The target is a bacterial serine acetyltransferase, an enzyme of cysteine biosynthesis. The site lies near the N-terminus of the chain shown, where two helical stretches and their connecting loop present a hydrophobic surface bordered by charged residues.

The target sequence is: MNVYKWYKVSRVLYEWKIPFIPGFITYLIRFIFGCYIPFSARIGKRTTLGYGGLGIVIHRRAIIGDNCIINAGVTIGGTSKKNNVPKLGDKVYVGTGAKILGPVSIGNNVVIGANAVVLKDIPDNCMVVGIPAKIVKTDINIDNYL

The starting design, a 76-residue minibinder with three helices, is: SEKEIKKLKEDIEEKLKELIKLLLSDDGDEEKIEIMEKRVKKKFKKFEKLMEKNNEKGLFKGFLQKIIVKIIFDAI

This is the structural model for those sequences.
Amino acid sequence: MNVYKWYKVSRVLYEWKIPFIPGFITYLIRFIFGCYIPFSARIGKRTTLGYGGLGIVIHRRAIIGDNCIINAGVTIGGTSKKNNVPKLGDKVYVGTGAKILGPVSIGNNVVIGANAVVLKDIPDNCMVVGIPAKIVKTDINIDNYL
Amino acid sequence: SEKEIKKLKEDIEEKLKELIKLLLSDDGDEEKIEIMEKRVKKKFKKFEKLMEKNNEKGLFKGFLQKIIVKIIFDAI
Repeated sequence: MNVYKWYKVSRVLYEWKIPFIPGFITYLIRFIFGCYIPFSARIGKRTTLGYGGLGIVIHRRAIIGDNCIINAGVTIGGTSKKNNVPKLGDKVYVGTGAKILGPVSIGNNVVIGANAVVLKDIPDNCMVVGIPAKIVKTDINIDNYL
Repeated sequence: SEKEIKKLKEDIEEKLKELIKLLLSDDGDEEKIEIMEKRVKKKFKKFEKLMEKNNEKGLFKGFLQKIIVKIIFDAI
């Protein structure tokens, strides 16, 4: 059983304005898989939630593109209810335990190192590591991680 | 008519069950899922229109919830 598939069921029902059931599925995902993958987040096609989603927390308004890899223990969150929340492009690799916090935009074809703390916008085609995250490579090709 | 409504309810239940199974399956590709979503949504519009004609528009959501709960329970 795959967490993304159950998230997708919840998302489809949410888009059809079905009350209560999307939230119930989000609750079951948390209880069964140990992660918070809410129906209200937009998570693109072919995006993988690593290790069955274990320890992943995704903000209810987060936007995540296609063909991403979100590893275990990752937090994608905001800093307040009034701020925009993280938006990730396509082909983003998010290493285990990384934290993407606040109203930041992550470009396409980006690698975020394990346990990195991302607090600023990250352009396309780069690798970031560390606390706070800093660019350590540019012009990368993400295909080696997909 | 009541017969038309009953037939449409049965069709919606069958197609919604197929869609949820497709969403949960390894067979479902993006194109198949999109096509089936469109088909089910079209049937929802038709059913909603019939319920409005009979002054029963509020029952549409309740019907869908009942069917969806049954399908999800069977899928677990």

Binder helices 1 and 2 lie along the target helix that runs from K5 to W16, while helix 3 reaches target W6, L13 and residues from I18 to I25. All structures and effects on binding are computed from a model of the complex, not measured. Each variant is built on, and compared with, the best design so far, called the current lead.

The first variant, V69M, changes a helix 3 valine that rests against target I21. Predicted affinity rises, and this becomes the current lead. M69 keeps the contact with I21 and also reaches target F24, although binder L23 loses target V12. The longer, flexible side chain probably helps by covering more of the hydrophobic patch.

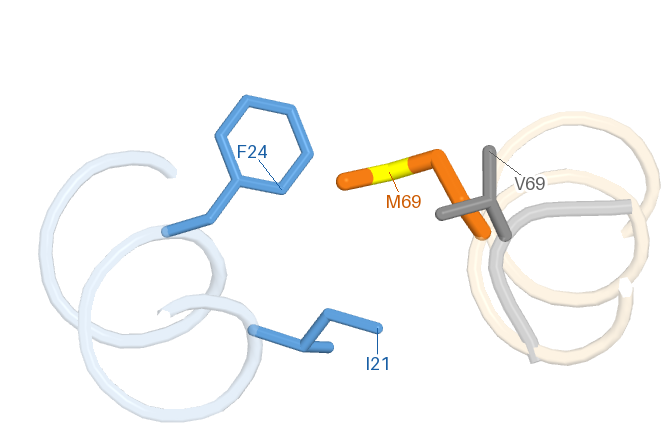
V69M is shown with target I21 and F24, with the old side chain in gray, the new one in orange and target residues in blue. Only one of the repeated predictions is pictured each time, with dashes for its possible hydrogen bonds; a bond that most other predictions lack is treated as absent in the text.

L24M and E37M alter a leucine lying against target K5, W6 and V9 and a glutamate touching target W16. Predicted affinity falls sharply, and both are discarded. M24 contacts target M1 and W6, M37 shifts to target V12, and binder F73 loses target F24. Losing the fit of the branched leucine may be responsible, but the two effects are not separated.

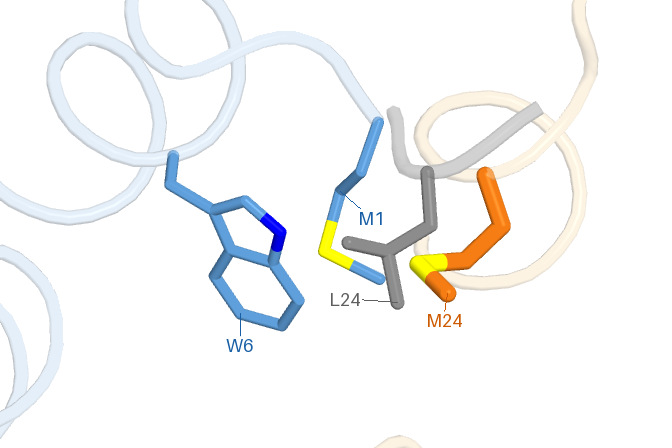
L24M is shown with target M1 and W6, with the old binder laid onto the new pose.

The next variant combines L23I, at a helix 1 contact with target V9, and F44M, at a helix 2 contact with target W16. The pair raises predicted affinity, and both are carried forward. I23 touches target K5 and K8 as well as V9, while M44 stays on W16. Binder E34 and E37 gain salt bridges to target K45 and K8, respectively, and binder E30 loses one to target R46. The helices may seat better, though neither mutation can be credited alone.

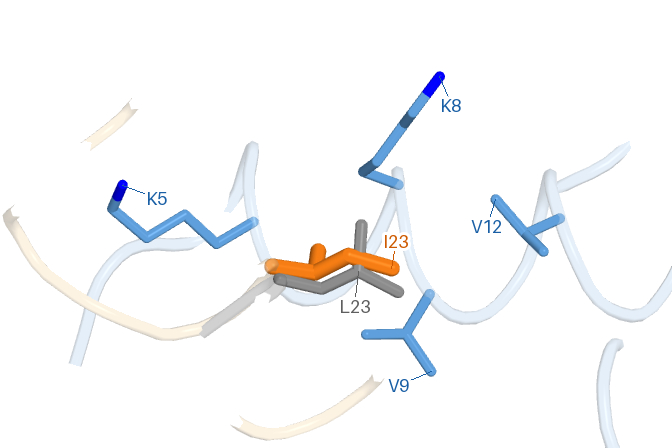
L23I appears beside target K5, K8, V9 and V12.

K41M replaces a helix 2 lysine that leans on target W16. Predicted affinity is essentially unchanged, so the current lead keeps K41. Methionine makes the same contact, suggesting that the lysine's aliphatic stem, more than its charge, is what the tryptophan ring needs.

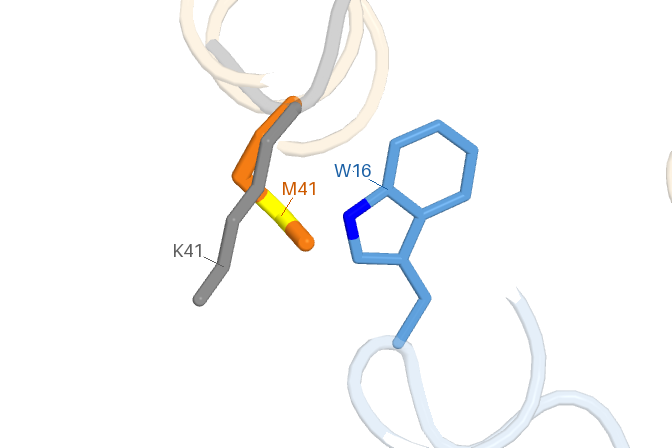
K41M is shown against target W16.

I23D changes the isoleucine touching target K5, K8 and V9, and A75G removes a methyl group from against target W6. A steep fall in predicted affinity follows, and the model cannot place the binder with confidence. Aspartate might seem suited to the nearby lysines, but it gives up nonpolar packing, and both new residues tend to weaken helices. Either mutation could be at fault, and neither is kept.

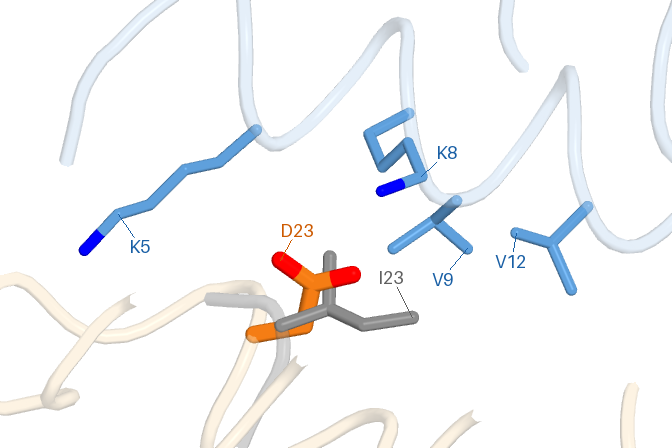
I23D is drawn with target K5, K8, V9 and V12.

L24E alters the leucine on target K5, W6 and V9, while E37K reverses a charge that pairs with target K8, beside target V12 and the like-charged E15. Predicted affinity falls, and the current lead stands. K37 pairs with target E15 and touches V12 and W16. E24 meets target M1 and makes a backbone hydrogen bond to K5, but leaves W6 and V9. The links from binder S25 to target K5 and binder E34 to target K45 also disappear, while binder E30 pairs with target K8. The lost hydrophobic packing plausibly outweighs the new ion pairs.

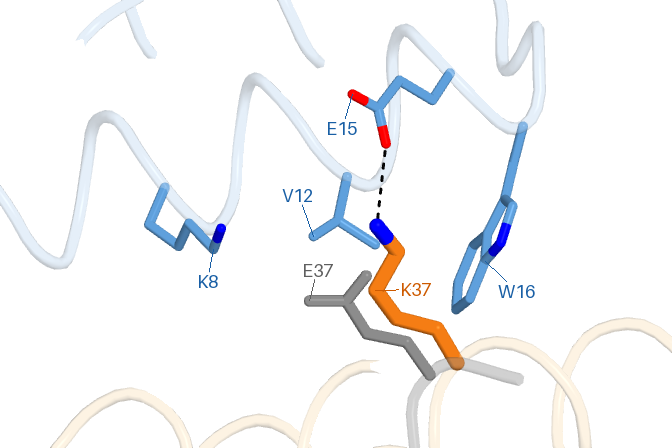
E37K is shown among target K8, V12, E15 and W16.

L16H changes a leucine on target W16, and E37D shortens the glutamate contacting target K8 and V12. Together they lower predicted affinity and are set aside. H16 still touches the tryptophan, and D37 hydrogen-bonds to it in place of its former contacts. Several contacts shift elsewhere, with helix 3 gaining target W16 but losing P19 and I25. More polar surroundings may suit the tryptophan less well.

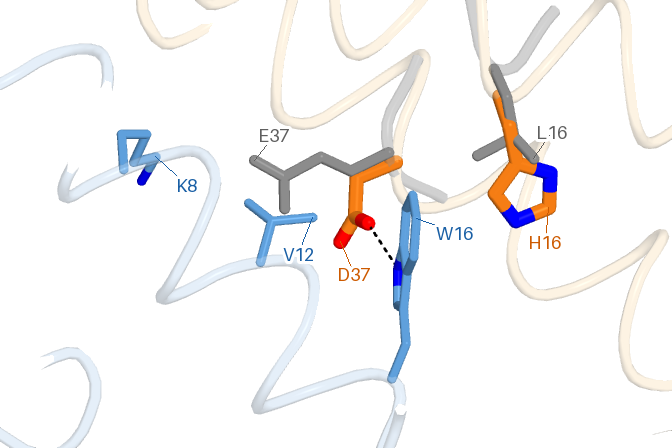
E37D and L16H appear with target K8, V12 and W16.

E37W puts a large aromatic ring in place of the same glutamate, with its salt bridge to target K8 and contact with V12. Predicted affinity drops steeply, so E37 stays. W37 lies against target V12 and W16, but binder L16 and V40 both lose that tryptophan, and binder E34 loses target K45. The bulky ring appears to displace existing packing, which a new pairing of binder E30 with target K8 does not offset.

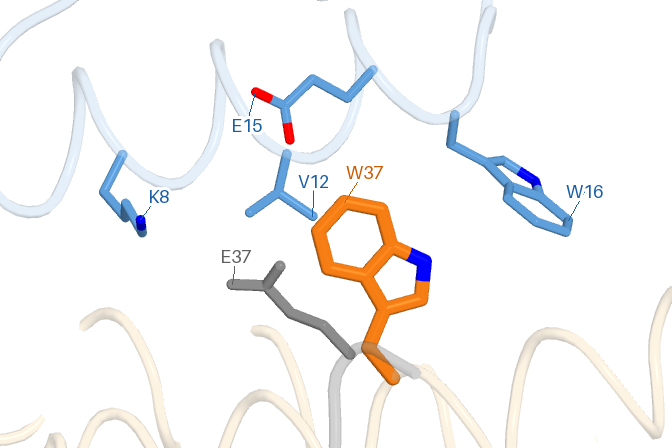
E37W is drawn beside target K8, V12, E15 and W16.

L24E is next made alone, replacing the leucine that covers target K5, W6 and V9. The fall in predicted affinity is large, and no reliable binding arrangement emerges. This isolates position 24 as sensitive, probably because a carboxylate is costly to bury against nonpolar side chains. Why the fall is smaller alongside E37K is unclear. L24 is retained.

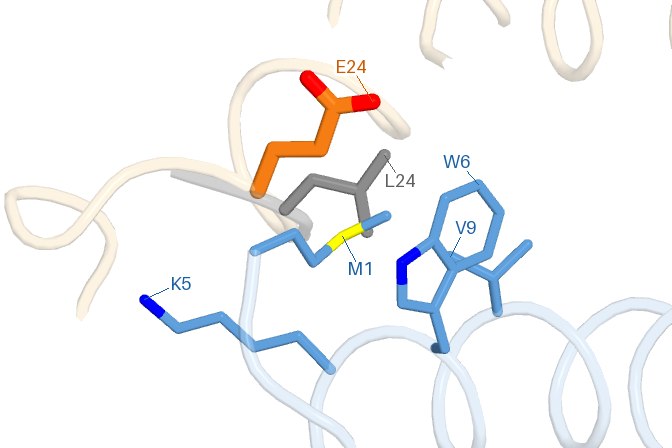
L24E is shown with target M1, K5, W6 and V9.

L19R replaces another helix 1 leucine, one that touches target W16. Predicted affinity falls far below that of the current lead, and the mutation is dropped. R19 reaches target V12 and W16, but binder E37 loses target K8 and V12, and binder M44 loses the tryptophan. The long, charged side chain seems to crowd out its neighbors.

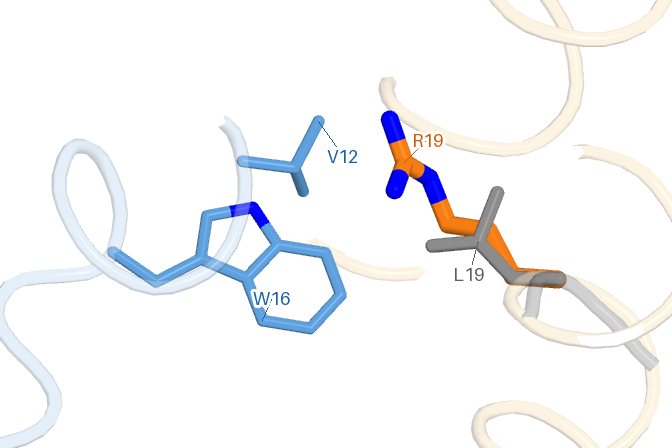
L19R appears next to target V12 and W16.

E34D shortens the glutamate paired with target K45, and E37Q neutralizes the one near target K8, V12 and E15. Predicted affinity holds about level, and neither is adopted. D34 preserves its salt bridge, while Q37 rests on target V12 and W16. Losing the attraction to K8 may be balanced by relief from the repulsion of E15.

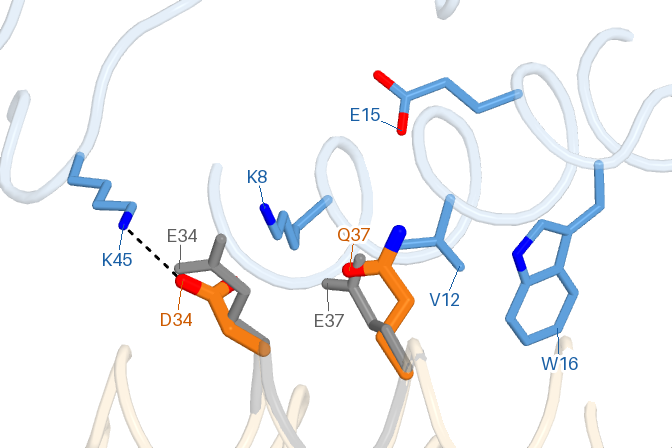
E37Q and E34D are shown with target K8, V12, E15, W16 and K45.

I20S and I76Y change two isoleucines that only graze the target, the first at V9 and the second at W6 and L28. Predicted affinity falls markedly, leaving the binder's placement uncertain and the current lead intact. Such light contacts do not explain the loss. Serine may weaken the hydrophobic packing around helix 1, or the terminal tyrosine may fit poorly.

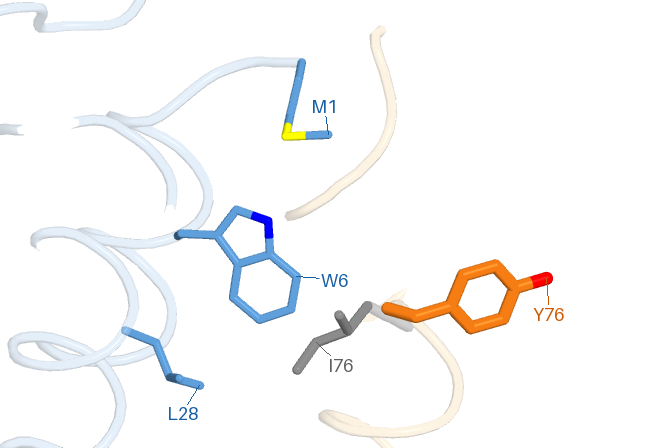
I76Y is drawn with target M1, W6 and L28.

L16E and Q65E introduce acids in place of a leucine on target W16 and a glutamine on target P19 and I21. Here too predicted affinity falls sharply, with no dependable model of the complex, and the pair is rejected. A charge pressed against the tryptophan is a likely cause, although this variant alone cannot separate the two mutations.

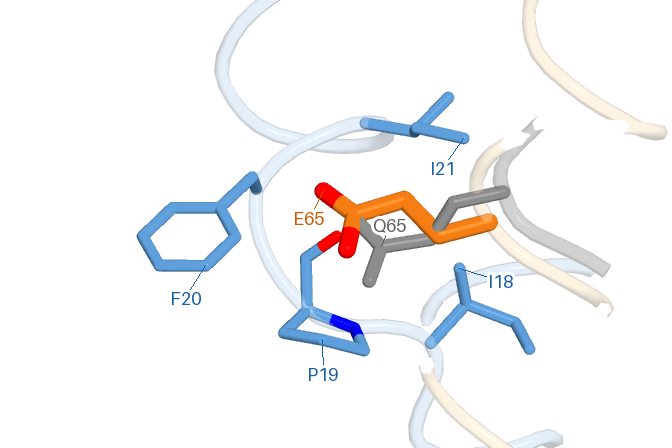
Q65E is shown beside target I18, P19, F20 and I21.

I68Y and I72F enlarge two helix 3 isoleucines, the first touching target L13, I18 and I21, the second target W6 and I25. The result is a large fall in predicted affinity, and both isoleucines are kept. The binder no longer docks convincingly, perhaps because one or both rings are too bulky for spaces that fit branched aliphatic side chains.

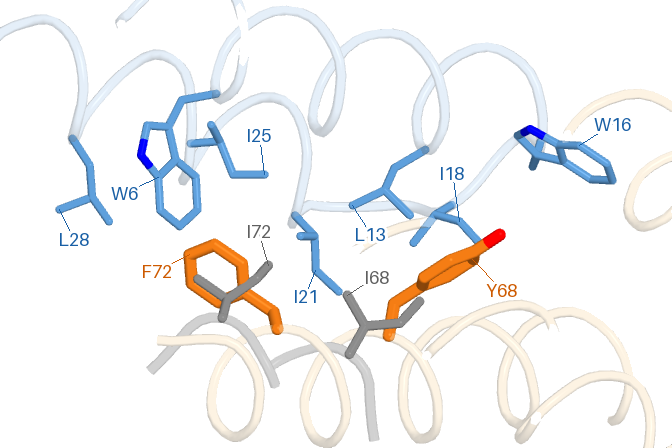
I72F and I68Y appear among target W6, L13, W16, I18, I21, I25 and L28.

I20F changes the isoleucine that grazes target V9, and F47L changes a helix 2 residue with no consistent target contact. Predicted affinity rises, making this variant the current lead. F20 packs against target V9 and L13, while L47 still has no steady partner on the target. The ring probably fills space the isoleucine leaves open, although F47L may contribute through the binder's own packing.

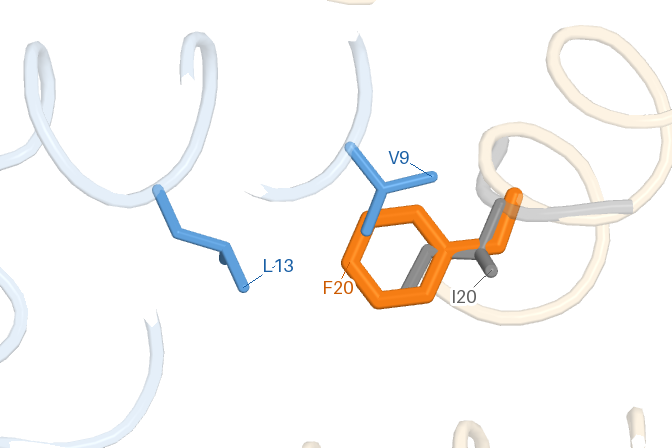
I20F is shown with target V9 and L13.

E37K and Q65E are now combined, altering the glutamate on target K8 and V12 and the glutamine on target P19 and I21. There is no appreciable change in predicted affinity, and the current lead remains. K37 trades target K8 for a salt bridge with E15 and touches V12 and W16. E65 keeps the glutamine's contacts, while binder L64 loses target I18. This tolerance suggests that L24E and L16E drive the losses in the earlier pairs containing these mutations, though the background differs.

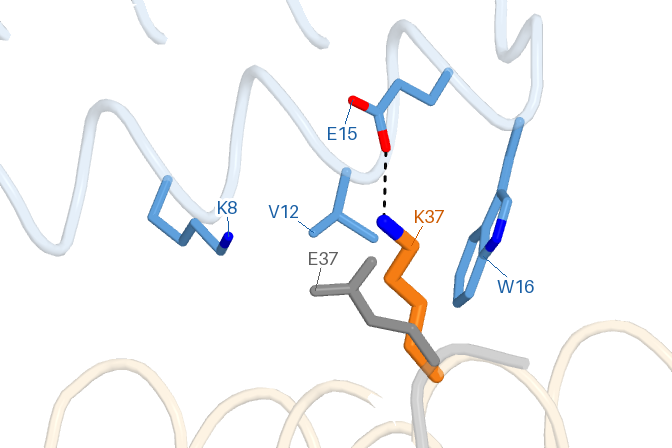
E37K is drawn with target K8, V12, E15 and W16.

E10K reverses the charge of a helix 1 residue that makes no lasting contact with the target. Predicted affinity stays about the same, and the mutation is not retained. The lysine finds no steady partner either, as expected outside the interface.

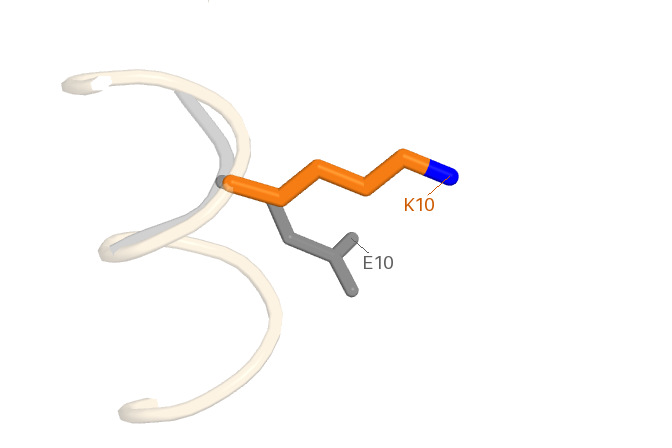
E10K is shown with no target residue near enough to draw.

E30S and K41A shorten helix 2 side chains that touch target K45 and W16, respectively. They leave predicted affinity much as it is and are not adopted. Both contacts persist, S30 adds a hydrogen bond to target R46, and binder I23 regains target K5. Neither position appears to need a long, charged side chain.

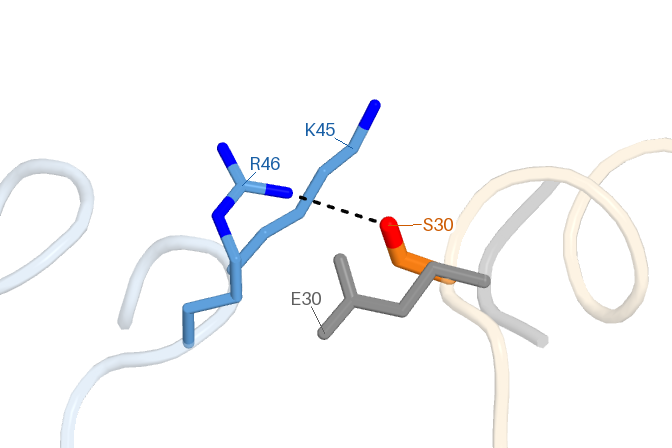
E30S appears with target K45 and R46.

The best design overall carries I20F, L23I, F44M, F47L and V69M. Its predicted affinity is far above that of the starting design, and its interface is modelled with confidence.

Its sequence is: SEKEIKKLKEDIEEKLKELFKLILSDDGDEEKIEIMEKRVKKKMKKLEKLMEKNNEKGLFKGFLQKIIMKIIFDAI

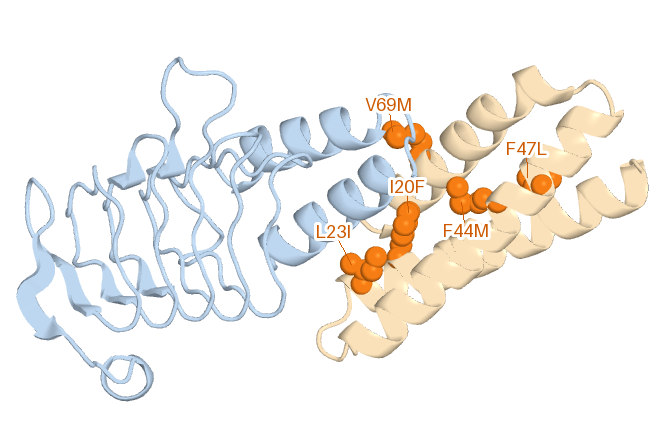
The final complex is shown with the target in pale blue, the binder in pale orange and side chains that differ from the start as orange spheres.

Against this target, the predictions favor a closely fitted hydrophobic face. On binder helix 1, L16 and L19 meet target W16, while F20, I23 and L24 cover the surface around target V9, with leucine at 24 preferred over glutamate even as a single change. On helix 3, they favor isoleucines at 68 and 72 and a methionine at 69 long enough to reach target F24. Added size seems useful only where there is room, as at 69 and probably 20.

The polar border is more permissive. Binder D26, E34 and E37 pair with target K5, K45 and K8, yet variants with glutamine or lysine at 37, or with changes at 30, 34, 41 and 65, can keep their predicted affinity. What the predictions disfavor is charge at 19 or 24, tryptophan at 37 and, judging from paired mutations only, polar residues at 16, 20 or 23, glycine at 75 and aromatic rings at 68 and 72.